An arginine on one strand of the target, a cyanobacterial polymerase nucleotidyl transferase domain-containing protein, set a positive charge beside hydrophobic side chains. A helical minibinder of 70 residues was modelled against this site. All structures and outcomes here were computed rather than measured, with each variant judged by how its predicted interface scored.

Target sequence: MIPFSQIQAFSQQIAERFEPERIILFGSYACGEPNKNSDVDLLVILPFEELPVHKAIEIRQRVPATFPLDLIARTPEQIQQRLEMGDFFIQDILNNGQVLYEAHHSRMD

Starting binder: MKGLTKKQRAIVEEIEKEVKEIVKEVKNREEFDRRLKELFNKYRSQRKFPDHEELFDFAVMEYLEKVANQ

Predicted structure:
Amino acid sequence: MIPFSQIQAFSQQIAERFEPERIILFGSYACGEPNKNSDVDLLVILPFEELPVHKAIEIRQRVPATFPLDLIARTPEQIQQRLEMGDFFIQDILNNGQVLYEAHHSRMD
Amino acid sequence: MKGLTKKQRAIVEEIEKEVKEIVKEVKNREEFDRRLKELFNKYRSQRKFPDHEELFDFAVMEYLEKVANQ
């Protein structure tokens, strides 16, 4: 079981290096049912041009995790498009996930 | 990746096999990136359900972690 404070510290390291719009914890660690074999599931929302899996690889290389981690990188546009399509996976993350980091400029409405 | 259905697990395993073949064939990072993008687009065009898009990410990352841990 990975303590939440360790997950939060990890997300802060990503935020410092990549300046994402949001980092969201999802999966079993967000819903309160993790076991010793559970991965920490993170969605990192930030602008980028490469294939999402390549951005995820870059993040993990520059901010190495000391725990089992599933990390998904998506652009804000990709998230918006998936929501408009009715994507249940993305909806669940946004509705039931725990926001670990949110950038100040996302609040300039 | 807990919670995957049998169909989802089979897709992940298929993607892992394809990534393994790409790794054998490519000479550099740019060619790897191009081949992964082609593979992603192939799977996306063959499926109507967006959920396998994340299965692609999971499969690629799982394979690369296995290789890195050897």

Each variant was built on the running best, initially the starting binder. All mutations were in the binder.

## Variant 1: R29L, E53F

Binder R29 had grazed target H54, while E53 formed a salt bridge with target R82. The variant scored far below the running best and had no reliable pose. Trading charges for exposed hydrophobic groups may have been costly, though neither mutation was tested alone.

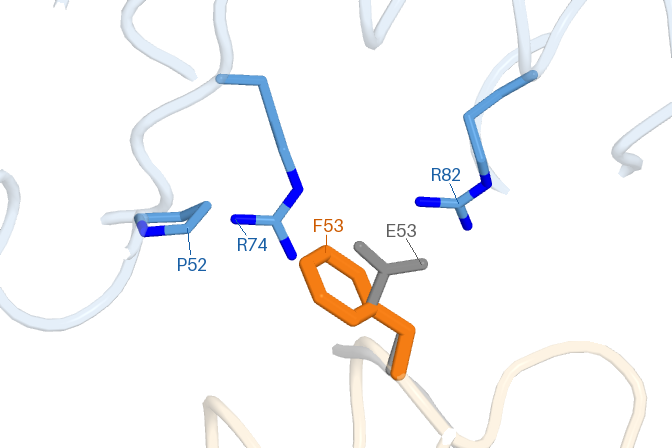
E53F overlaid on the earlier pose near target P52, R74 and R82, with the old side chain gray, the new one orange and target residues blue. These views use one predicted model apiece and draw its polar contacts as dashes; the description keeps to bonds found in a majority of the models.

## Variant 2: F56M, L64F

In the binder's third helix, F56 had no stable target contact and L64 rested on target I57. This pair scored below the running best, and its placement was uncertain. A rigid ring may have fitted poorly where leucine sat.

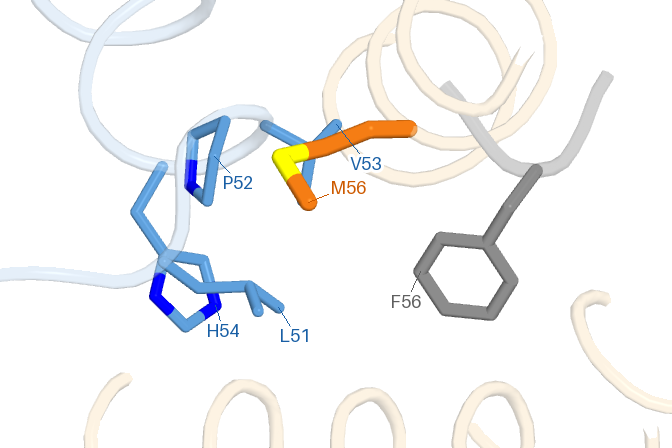
F56M overlaid on the earlier pose near target L51, P52, V53 and H54.

## Variant 3: K2R, E65R

Binder K2 had brushed target N35 and N37, and E65 had paired with target R60. The result scored far below the running best, with no dependable pose. Since K2R preserved charge, repulsion between the new R65 and target R60 was the likelier cause.

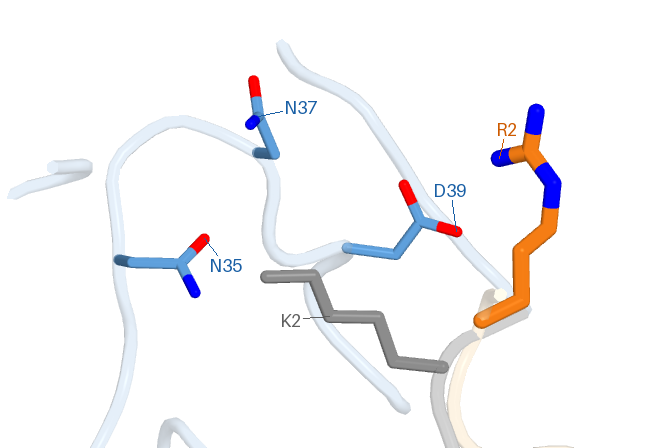
K2R overlaid on the earlier pose near target N35, N37 and D39.

## Variant 4: L36N, L64Y

These binder leucines, in the second and third helices, had covered target L51 and I57 respectively. Their replacements scored far below the running best and left the pose unresolved. More polar side chains probably suited those hydrophobic partners less well.

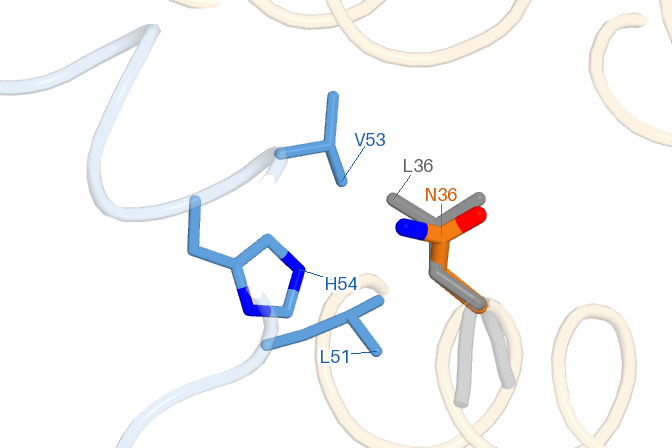
L36N overlaid on the earlier pose near target L51, V53 and H54.

## Variant 5: E53Q, E54Y

Both binder glutamates had formed salt bridges with target R82, and E54 also paired with target R74 and lay against I72 and F89. The variant scored below the running best. No clear pose emerged, plausibly because neutral side chains could not balance the arginines.

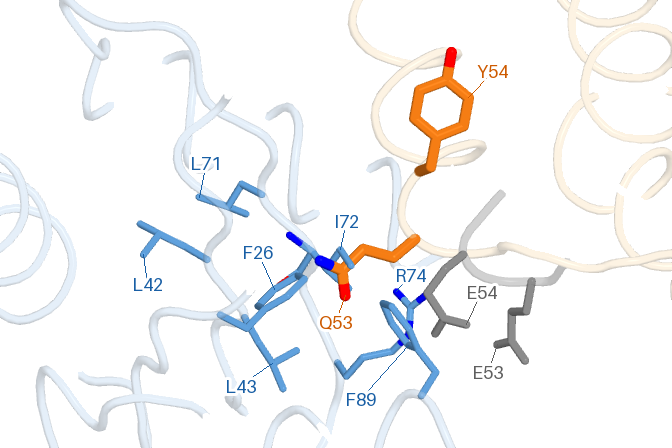
E54Y and E53Q overlaid on the earlier pose near target F26, I72, R74 and F89.

## Variant 6: D33N, L64Q

Binder D33 had hydrogen-bonded to target H54, while L64 met target I57. Together the mutations scored below the running best. The binder adopted a different pose, with N33 skimming target F88 and Q64 lacking a steady partner, which suggested that the old contacts had helped orient it.

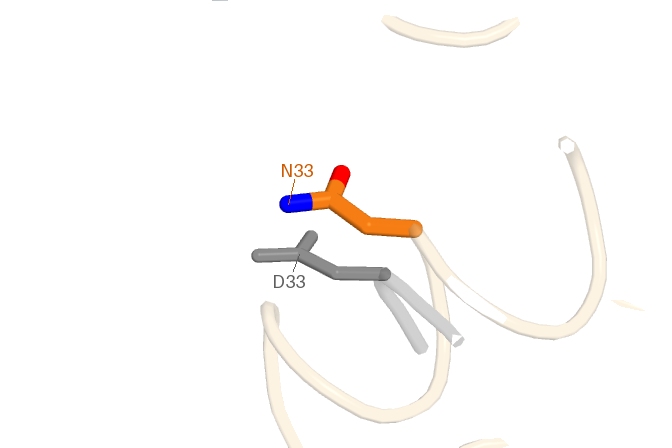
D33N, with the old binder overlaid on the new pose and no target residue near enough to draw.

## Variant 7: E54K, D57Q

Binder E54 and D57 had both formed salt bridges with target R74, and E54 also with target R82. This variant scored far below the running best and could not be placed reliably. Removing both acids while putting lysine beside the arginines probably turned attraction into repulsion.

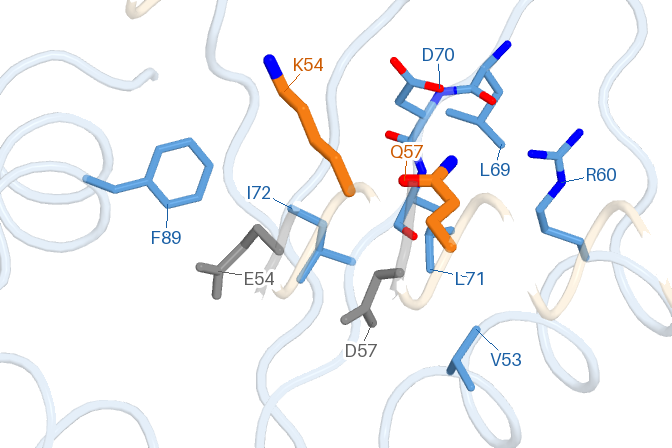
E54K and D57Q overlaid on the earlier pose near target V53, D70, I72 and F89.

## Variant 8: E53D, F56G, D57L

Binder E53 and D57 had paired with target R82 and R74 respectively, while F56 had no lasting partner. The combination scored far below the running best, without a trustworthy pose. Leucine could not keep a salt bridge, and glycine may have loosened the third helix.

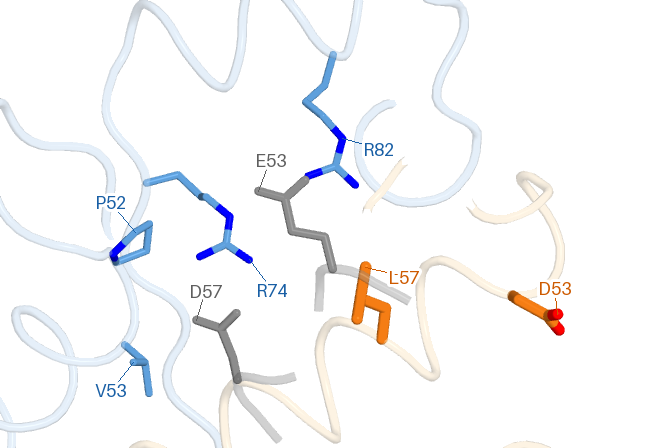
D57L and E53D overlaid on the earlier pose near target P52, V53, R74 and R82.

## Variant 9: E54Q, M61S

Binder E54 had bridged target R74 and R82, and M61 had nestled against target V53, I57 and R60. Scoring below the running best, the variant also lacked a settled pose. Glutamine's missing charge or serine's short reach could have been responsible.

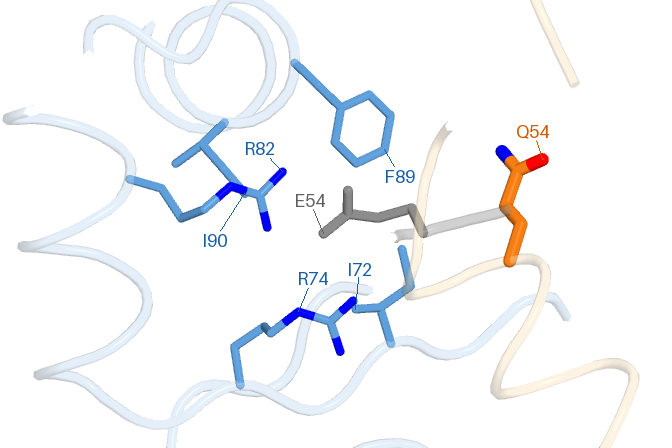
E54Q overlaid on the earlier pose near target I72, R74, R82 and F89.

## Variant 10: K2N, E54Q, V60T

Binder K2 had lightly touched target N35 and N37, E54 had engaged target R74 and R82, and V60 had met target V53. These mutations scored far below the running best and gave no convincing pose. Neutralizing E54 was again a suspect, as was threonine's hydroxyl against a hydrophobic partner.

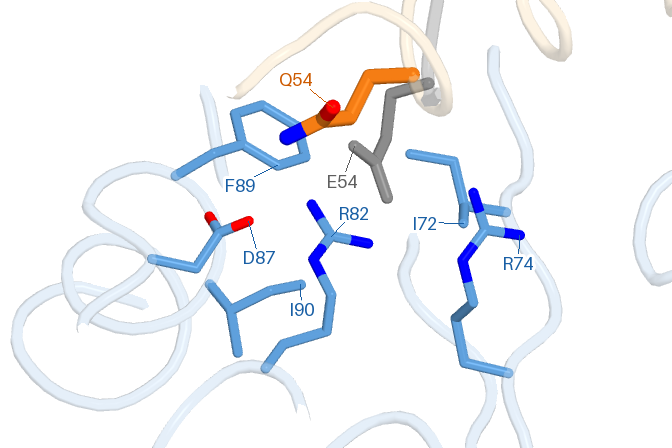
E54Q overlaid on the earlier pose near target R74, R82, D87 and F89.

## Variant 11: K2S, K37D, E65N

Binder K2 had grazed target N35 and N37, K37 had grazed target L51, and E65 had formed a salt bridge with target R60. The variant scored above the running best, and all three mutations were carried forward.

In a shifted pose, binder S2 hydrogen-bonded to the backbone of target S28, and D37 to target H54. Binder N65 hydrogen-bonded to target R60 and the L69 backbone while resting against P68 and L69. Elsewhere, binder R29, L36 and F56 gained contacts with target Q61, H54 and V53 respectively. Binder D33 lost its hydrogen bond, E53 its salt bridge, and M61 its contact with target V53. Short polar side chains may have allowed a better fit, but no single mutation could be credited.

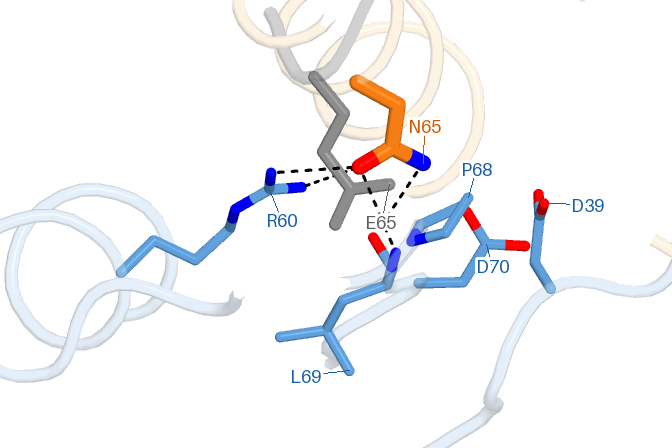
E65N near target R60, P68 and L69, with the old binder overlaid on the new pose.

## Variant 12: G3N, K20E

Neither G3, in the binder's opening loop, nor K20, in its first helix, had a steady target contact. The pair scored above the running best and was kept. The new residues made no steady contact either, so contacts did not explain the gain.

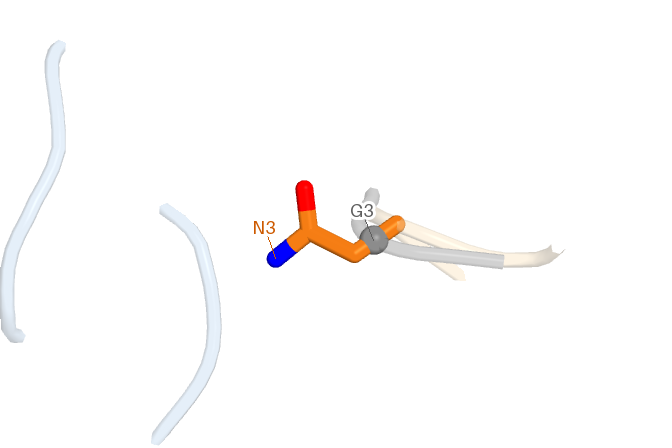
G3N, with no target residue near enough to draw.

## Variant 13: F32M, F58W, E62G

Binder F32 had brushed target I57, F58 had lain against target F26, D70, I72 and F89, and E62 had sat near the like charges of target D39 and D70. This set scored far below the running best.

Binder W58 kept the same partners, M32 settled against target I57, and G62 scarcely reached target D70. Binder N65 gained a hydrogen bond to target D70, while L36 lost target V53. These changes hardly explained the drop, though glycine may have destabilized the helix or tryptophan crowded the site.

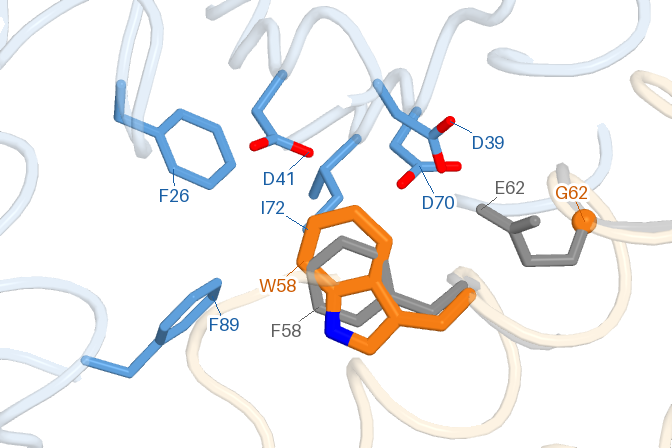
F58W and E62G near target F26, D39, D70, I72 and F89.

## Variant 14: F58V, M61F

Binder F58 had covered the patch around target I72 and F89, while M61 lay against target A56, R60, D70 and L71. The variant scored far below the running best, and its pose was uncertain. Valine was perhaps too small to replace the ring, and phenylalanine too rigid to replace methionine.

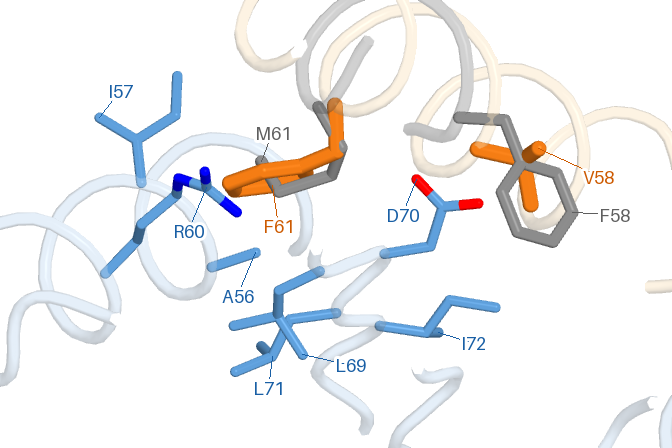
M61F and F58V near target A56, R60, D70, L71 and I72.

## Variant 15: N28S, P50E

Both positions lay in binder loops, where N28 had no stable target contact and P50 just reached target R82. Scoring above the running best, this variant took its place. Neither new residue held a target contact, and binder F58 lost target F26, so the interface offered no clear explanation.

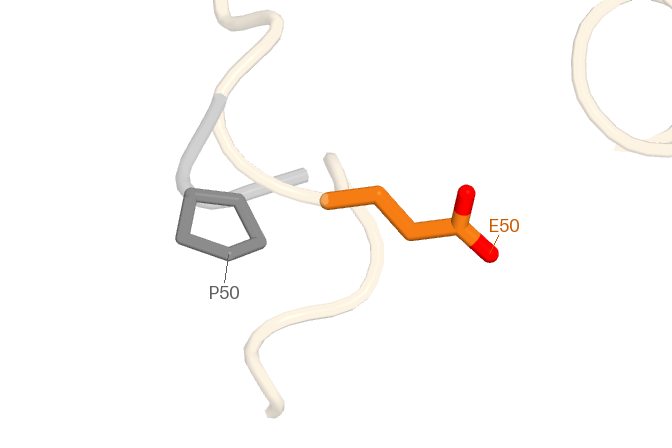
P50E, with the old binder overlaid on the new pose and no target residue near enough to draw.

## Variant 16: D37W, E54W, N65G

Binder D37 had hydrogen-bonded to target H54, E54 had paired with target R74 and R82, and N65 had bonded to target R60 and the L69 backbone. The replacements scored far below the running best.

The pose shifted, with binder W37 against target E50, L51 and P52, binder W54 against target I72 and F89, and G65 without a steady partner. Aromatic packing apparently could not repay the lost salt bridges and hydrogen bonds.

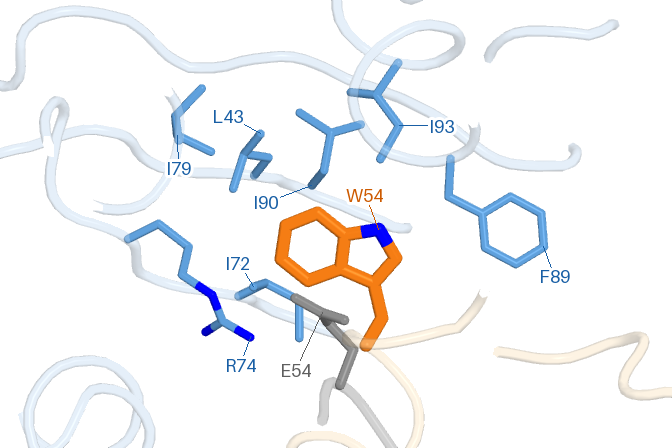
E54W near target I72, R74, F89 and I90.

## Variant 17: E18R, N65V

Binder E18, in the first helix, had no regular target partner, whereas N65 engaged target R60, P68 and L69. The pair scored far below the running best and yielded no reliable pose. Valine's side chain cannot form hydrogen bonds, a likely cause, although E18R may have contributed.

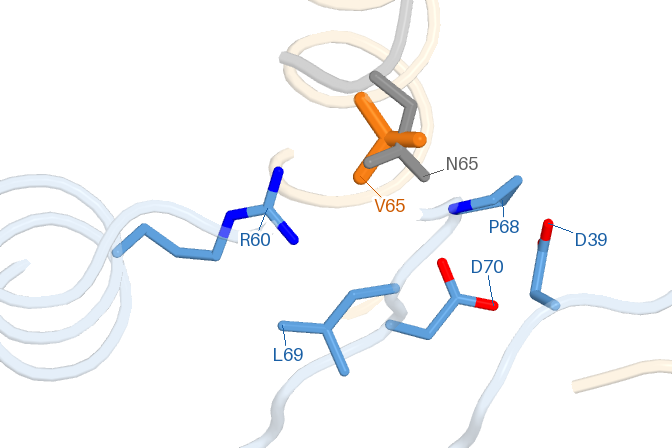
N65V near target R60, P68 and L69.

## Variant 18: R29L, D37P, F56I

Binder R29 had skimmed target I57 and Q61, D37 had contacted target L51 and H54, and F56 had leaned on target V53. This variant scored far below the running best, with its placement unresolved. Proline could not keep the hydrogen bond to target H54 and may have distorted the second helix.

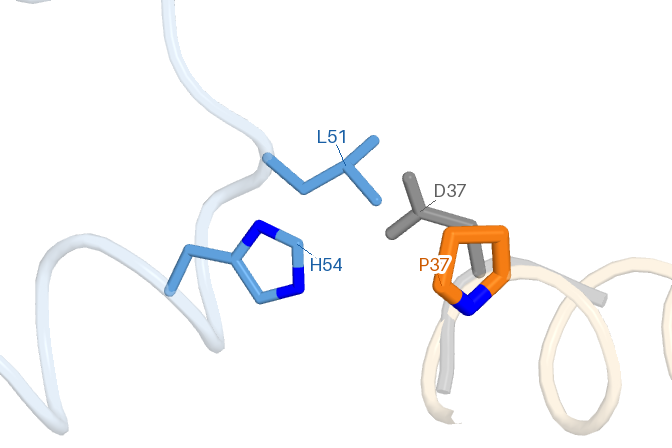
D37P near target L51 and H54.

## The final design

Variant 15 was the overall best and scored far above the start, carrying K2S, G3N, K20E, N28S, K37D, P50E and E65N.

Final binder: MSNLTKKQRAIVEEIEKEVEEIVKEVKSREEFDRRLDELFNKYRSQRKFEDHEELFDFAVMEYLNKVANQ

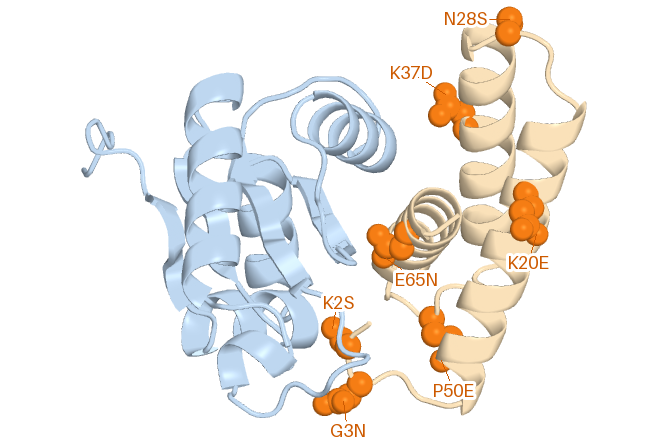
The final complex, with the target pale blue, the binder pale orange and side chains that differ from the start as orange spheres.

The predictions favored an interface carried mainly by the binder's third helix, although mutations always came in groups, so individual preferences remained inferences. Acids suited binder positions 54 and 57, both pairing with target R74 and E54 also with target R82. Hydrophobic side chains suited the neighboring positions: F58 on target I72 and F89, flexible M61 against target A56 and L71, F56 and V60 on target V53, and L64 along target R60.

Short polar residues were favored at the flanks, with binder N65 reaching target R60 and the L69 backbone, and binder D37 reaching target H54. Binder D33, L36 and F40 completed the second helix's cover of target L51, V53 and H54.

The predictions argued against removing the acids at binder positions 54 and 57, facing the target's arginines with positive charge, putting glycine or proline in the contacting helices, and replacing fitted side chains with bulkier aromatics.